Interviewer: The target is an ANTAR domain-containing protein from Chloroflexota: MLGAHEQRSEVARLLSQISSEYEAAQRGLVGLSYGMSQHDFITARMENMGQLHTELQSIVGDVAIAMIADRLNTIHS

The starting antibody Fv, numbered sequentially along each chain, is: VH: QVQLQESGAELVRPGASVKLSCKASGYNSTSEKMNWVKQRPGQGLEWIGNINLNNGDTNYNQKFKDKATLTVDKSSNTAYIQLSSPTSEDSAVYYCTRLTSIFAYWGQGTTLTVSA VL: DIQLTQSPALMSASPGEKVTMTCSASSSRTLVYWYQQKPRSSPKPWIYLFRFLASGVPARFSGSGSGTSYSLTISSMEAEDAATYYCQQHYSSLSTFGGGTKLELK

Folding the sequences together gives this model.
């Protein structure tokens, strides 16, 4: 089990990775992926986000959704 | 490819207990909860609740907590919904769905008819 | 405690018209999804995570919004787009659906 400081660091890392995948998926909407269909690229980003969400949920439980939503609301446009 | 196979249509009398099933097949490690959704003819979708397929933990919409009981058989990867004391208000299509944070997979729906 | 309000409940549009429908959540701490449903069919995933189209969804569809306000837009109405659209939110361990917007071809 992670200590309180280590959990806060791991939570911050996971949220940062989730927002990075979301931003990459957004960039895929403008067709910036090389050699891969737009849909396949975006789906892969979303699958990575799903794995990161599962890991976050194992640390913080069901509040993970609220944390992700808070983070993504700062980067929506 | 995840597939959800629901049990066949049911016709029951008021008060007779009924249990509907949803068997999950295919790869599904990204989703650990099975959700149930009710839709009456000509009406919208209502979320009933969900169940964790691995440990059986449940969450219910408060509206349905005295009507529906969700269970799981982990060895067969099958989720169940049992409706207590059915009335005509319970006549609906019941969907099972696996909702991840990212994707949704839906069964074909089971029509339940409760008639006198 | 969590509500998801869709509007309008019913609308119509002619071919080629721009269509916009809205979904209002009671909390910004949710993830929002959209579904299309035609009569006697199960709902089909349509838009994931606010804005990403599901496989096979035409490019004329888009999702937008932030905070508590979200929209589904069809840039140019087609006859096949006549359907009922539902938004859904995930909040903590719970989920809810909006009441739906029925879109008819005028």
């Amino acid at each position: 089990m992670l200590g309180a400081h280590e959990q806060r660091s791991e939570v911050a890392r996971l949220l940062s990775q989730i927002s990075s995948e979301y931003e990459a998926a957004q960039r895929g909407l403008v067709g910036l992926s090389y050699g891969m269909s737009q849909h396949d690229f975006i789906t892969a980003r979303m699958e990575n986000m799903g794995q990161l969400h599962t890991e976050l949920q194992s640390i913080v439980g069901d509040v993970a959704i609220a944390m992700i939503a808070d983070r993504l609301n700062t980067i929506h446009s | 490819q995840v597939q959800l196979q629901e049990s066949g249509a049911e016709l029951v009398r008021p008060g007779a207990s009924v249990k509907l099933s949803c068997k999950a097949s295919g790869y599904n490690s990204t989703s650990e909860k099975m959700n149930w959704v009710k839709q009456r003819p000509g009406q919208g979708l209502e979320w009933i609740g969900n169940i964790n397929l691995n440990n059986g933990d449940t969450n219910y919409n408060q509206k349905f907590k005295d009507k529906a009981t969700l269970t799981v058989d982990k060895s067969s990867n099958t989720a169940y919904i049992q409706l207590s004391s059915p009335t005509s208000e319970d006549s609906a299509v019941y969907y099972c769905t696996r909702l991840t944070s990212i994707f949704a997979y839906w069964g074909q729906g089971t029509t339940l008819t409760v008639s006198a | 405690d969590i509500q998801l309000t869709q509007s309008p409940a019913l609308m119509s549009a002619s071919p080629g018209e721009k269509v916009t429908m809205t979904c209002s959540a009671s909390s910004s701490r949710t993830l929002v999804y959209w579904y299309q449903q035609k009569p006697r069919s199960s709902p089909k995933p349509w838009i994931y995570l606010f804005r990403f189209l599901a496989s096979g969804v035409p490019a004329r569809f888009s999702g937008s919004g932030s905070g508590t306000s979200y929209s589904l837009t069809i840039s140019s109405m087609e006859a096949e787009d006549a359907a009922t659209y539902y938004c859904q939110q995930h909040y903590s361990s719970l989920s809810t659906f909006g009441g739906g917007t029925k879109l008819e071809l005028k």

How does it sit?

Designer: Across a mostly helical surface. Light Phe52 lies against target Tyr22, Ala25, Gln26, Leu29, Ile42 and Met46, and heavy Ile102 and Phe103 also meet Met46. Heavy Lys33 and light Arg29 form salt bridges with target Asp62 and Asp70, respectively. All structures and outcomes here are computed, not measured.

Interviewer: So if I introduce light S92V, does binding go down?

Designer: No, predicted binding goes up. In CDR-L3, serine only grazes target Asp62 and Ile65. Valine rests against Asp62, and light His90 gains contact with Ile65, suggesting a snugger fit. This mutant becomes the parent.

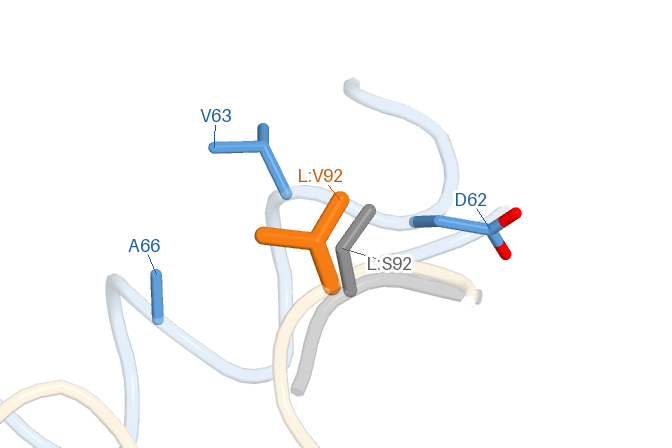
Light S92V near target Asp62, Val63 and Ala66, with the old side chain gray, the new orange and target residues blue. Throughout, dashed lines are the polar contacts of just the one model drawn; the text goes by what most predictions agree on, which may be fewer bonds.

Interviewer: Does heavy S29N with light V92K hold the target more firmly?

Designer: No, far less firmly in the prediction. Light Lys92 hardly reaches target Asp62 despite their opposite charges, and light His90 leaves target Ile65. Heavy position 29 loses a faint touch on target Thr54. Lost packing may matter, but neither swap is isolated.

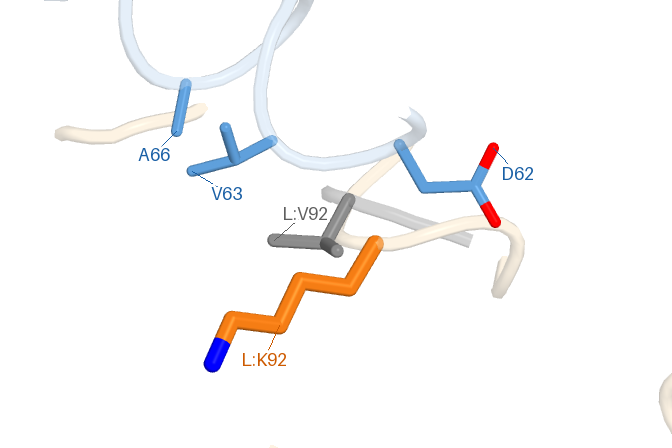
Light V92K beside target Asp62, Val63 and Ala66.

Interviewer: Would light R29Y with light T30Y hurt how it sticks?

Designer: Yes, it's predicted to hurt badly. In the parent's CDR-L1, Arg29 meets target Ala66 and Asp70, while Thr30 skims target Ala69. Tyrosine cannot keep the salt bridge, but the mutant's placement is too uncertain to describe new contacts.

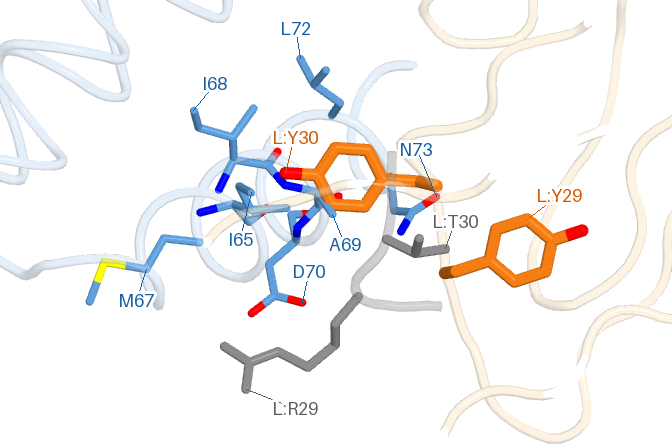
Light R29Y and T30Y laid onto the parent's pose, near target Ala69, Asp70 and Asn73.

Interviewer: If I introduce light T30W and light R51Y, does binding fall?

Designer: Yes, predicted binding drops steeply. Light Trp30 still only skims target Ala69, and light position 51 trades target Gln26 and Leu29 for Tyr22 and His76. Light-chain packing on target Asp70 and Asp62 disappears, as does a hydrogen bond to Asn73, so the rings may shift the chain's seating.

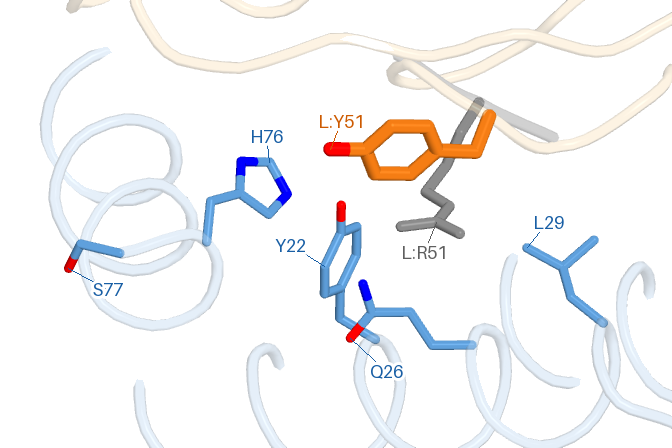
Light R51Y among target Tyr22, Gln26, Leu29 and His76.

Interviewer: I'm curious whether light R29F alone gives a firmer hold.

Designer: No, the modelled hold is much weaker. Phenylalanine still touches target Asp70 but loses the salt bridge and the Ala66 contact. A new hydrogen bond from light Arg51 to target Tyr22 apparently cannot compensate.

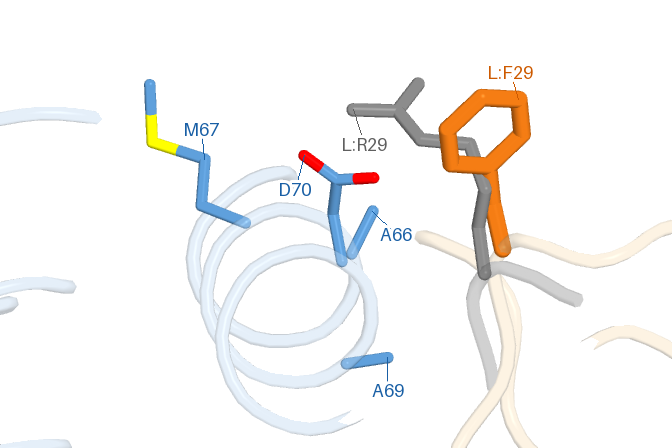
Light R29F near target Ala66 and Asp70.

Interviewer: Would heavy S31L with light S28T hurt?

Designer: No, likely no real effect, so the parent stays. Heavy Leu31 in CDR-H1 reaches target Gln57 and Ser58, where serine merely brushes Thr54. Light position 28 keeps its hydrogen bond to target Asn73, a backbone interaction that either residue allows.

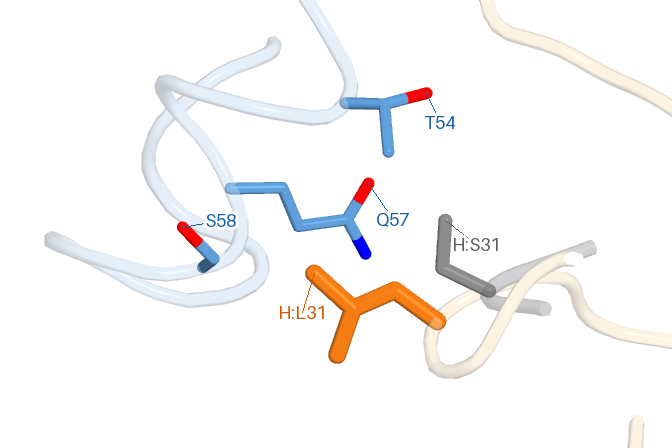
Heavy S31L near target Thr54, Gln57 and Ser58.

Interviewer: With heavy S31N and heavy I102F, does binding go down?

Designer: No, it's predicted to rise. Heavy Asn31 meets target Gln57. In CDR-H3, Phe102 keeps target Met49 and Gly50 and exchanges Met46 for His53. A flat ring plausibly suits the space that glycine leaves on a helix, though either swap could be responsible. Both enter the parent.

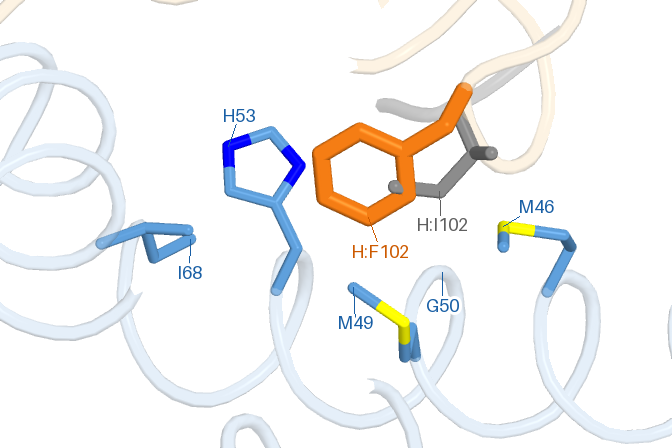
Heavy I102F beside target Met46, Met49, Gly50 and His53.

Interviewer: Is the target held more firmly with light Y48D and light V92M?

Designer: No, far less firmly, as computed. At light framework position 48, aspartate gives up most of tyrosine's contact with target Met46. Light position 92 moves from target Asp62 to Val63, and light Phe50 loses target Leu72. Methionine may be too long here, but the effects aren't separable.

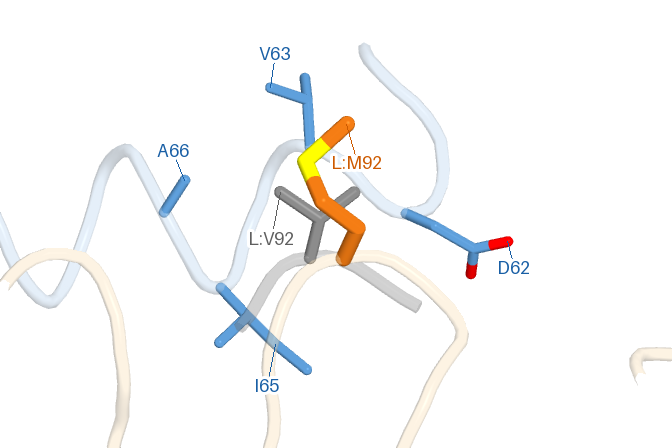
Light V92M near target Asp62 and Val63.

Interviewer: Would heavy F103R hurt its grip?

Designer: No, little change is expected. Arginine keeps target Met46, loses Thr43 and makes a salt bridge with Glu47, while light Arg51 loses target Gln26. The gains and losses may cancel, and the parent stays.

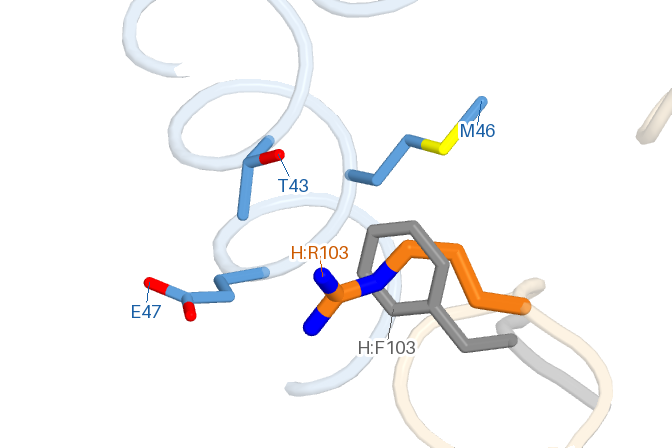
Heavy F103R beside target Thr43, Met46 and Glu47.

Interviewer: If I combine heavy K33Y and light F52M, does binding drop?

Designer: Yes, sharply in the prediction. Heavy Tyr33 forfeits the salt bridge to target Asp62. Light Met52 in CDR-L2 keeps target Tyr22, Ala25 and Met46 but misses Gln26, Leu29 and Ile42, which the broader ring covers. Either loss could account for it.

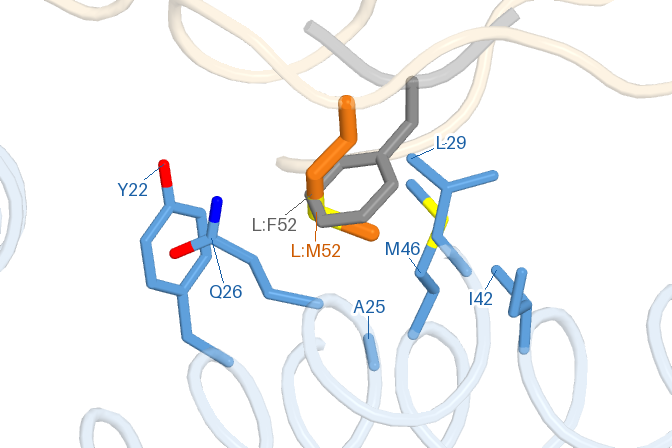
Light F52M among target Tyr22, Ala25, Gln26, Leu29, Ile42 and Met46.

Interviewer: Does heavy N31I leave the target bound more firmly than the parent does?

Designer: No, less firmly, as modelled. Asparagine lies against target Gln57, whereas isoleucine finds no lasting partner. Leucine is tolerated here in an earlier mutant, so isoleucine's branching near the backbone seems a likelier cause than its hydrophobicity.

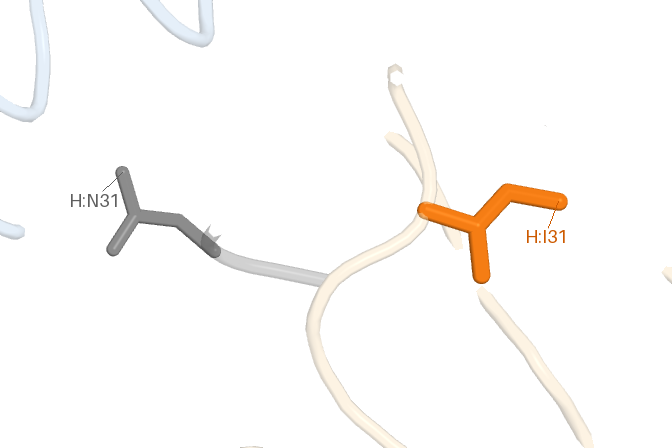
Heavy N31I with the parent laid onto the mutant's pose and no target residue near enough to draw.

Interviewer: Would light R29Q hurt?

Designer: Yes, it's predicted to hurt greatly. Glutamine is polar but lacks the charge that pairs arginine with target Asp70. No reliable pose emerges, so that explanation is an inference, though it also fits tyrosine and phenylalanine.

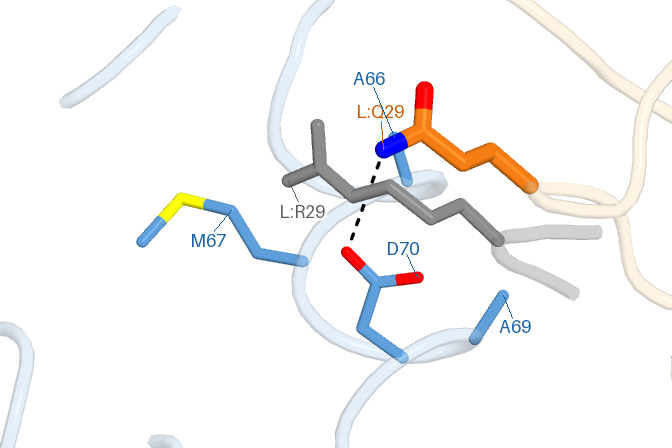
Light R29Q near target Ala66 and Asp70.

Interviewer: So if I pair heavy F103R with light Y48D, does binding go down?

Designer: No, predicted binding goes up, and this becomes the parent. Where phenylalanine leans on target Thr43 and Met46, heavy Arg103 hydrogen-bonds to His39 and Thr43 and lies against His39 and Met46. Light Asp48 largely releases target Met46, while light Ser55 gains a backbone hydrogen bond to target His39. Since arginine alone changes little, the smaller, acidic residue may help position it.

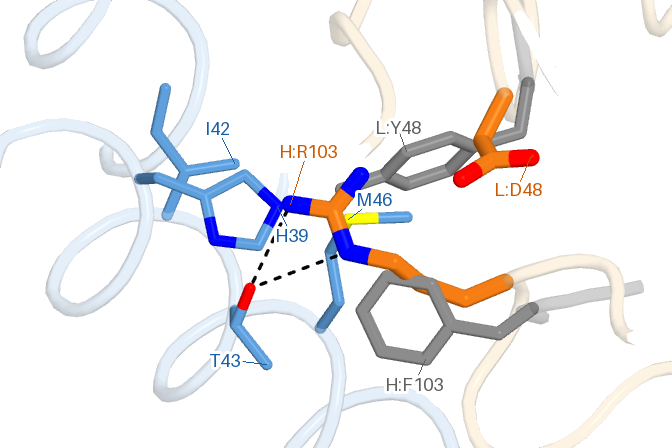
Heavy F103R and light Y48D near target His39, Thr43 and Met46.

Interviewer: I'm curious whether heavy N31Q with light D48M binds more firmly.

Designer: No, less firmly in the prediction. Heavy Asn31 only brushes target Thr54 and Gln57 in this parent; glutamine engages both and hydrogen-bonds to Thr54. Light Met48 still hardly meets target Met46, and heavy Arg103 trades its hydrogen bond with target His39 for a Glu47 salt bridge. That fits a supporting role for aspartate without proving it.

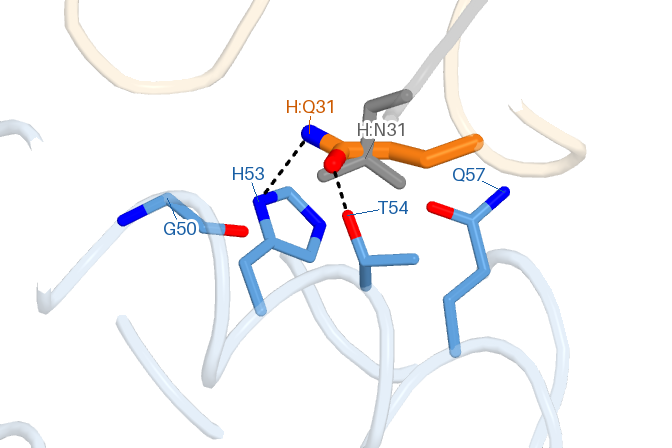
Heavy N31Q near target Thr54 and Gln57.

Interviewer: Would light L49F with light S55R hurt?

Designer: No, likely no real effect, and neither is kept. Light Phe49 adds target Leu72 to leucine's Tyr22, Met46 and Met49, but light Phe50 loses Leu72. Light Arg55 keeps the backbone bond to target His39, adding packing there and a salt bridge to Asp40. The contacts don't explain why this brings no gain.

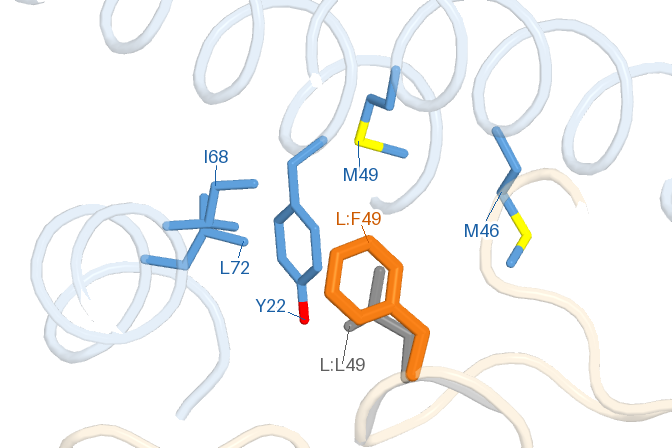
Light L49F among target Tyr22, Met46, Met49 and Leu72.

Interviewer: Which design comes out best?

Designer: The one carrying heavy S31N, I102F and F103R with light Y48D and S92V. Its interface is confidently modelled, and it is predicted to bind far better than the start: VH: QVQLQESGAELVRPGASVKLSCKASGYNSTNEKMNWVKQRPGQGLEWIGNINLNNGDTNYNQKFKDKATLTVDKSSNTAYIQLSSPTSEDSAVYYCTRLTSFRAYWGQGTTLTVSA VL: DIQLTQSPALMSASPGEKVTMTCSASSSRTLVYWYQQKPRSSPKPWIDLFRFLASGVPARFSGSGSGTSYSLTISSMEAEDAATYYCQQHYVSLSTFGGGTKLELK

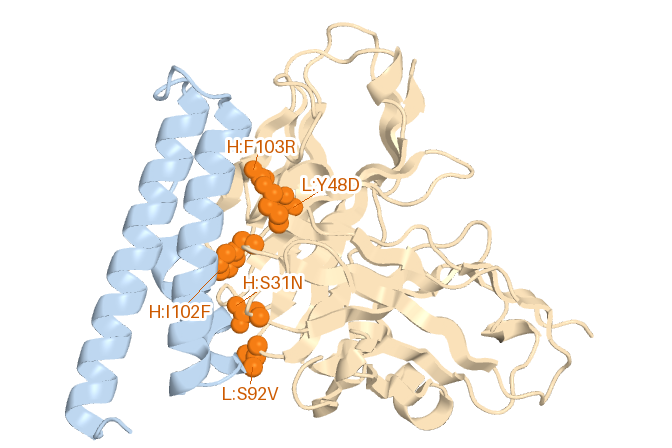
The final complex, with the target pale blue, the binder pale orange and changed side chains as orange spheres.

Interviewer: What does this target want from a binder?

Designer: The predictions favor positive charges facing target Asp70 and Asp62: light Arg29 most clearly, and probably heavy Lys33. They favor aromatic rings at light 52, over the patch around target Tyr22 and Met46, and at heavy 102, beside target Gly50. Compact valine suits light 92, and asparagine suits heavy 31. Heavy Arg103 helps when paired with light Asp48, reaching target His39 and Thr43.

They argue against uncharged replacements at light 29 and isoleucine at heavy 31. Long side chains at light 92 and rings at light 30 also look unfavorable, though that evidence, like the case for the two phenylalanines, comes only from paired swaps. Extra contacts or salt bridges alone don't ensure better predicted binding.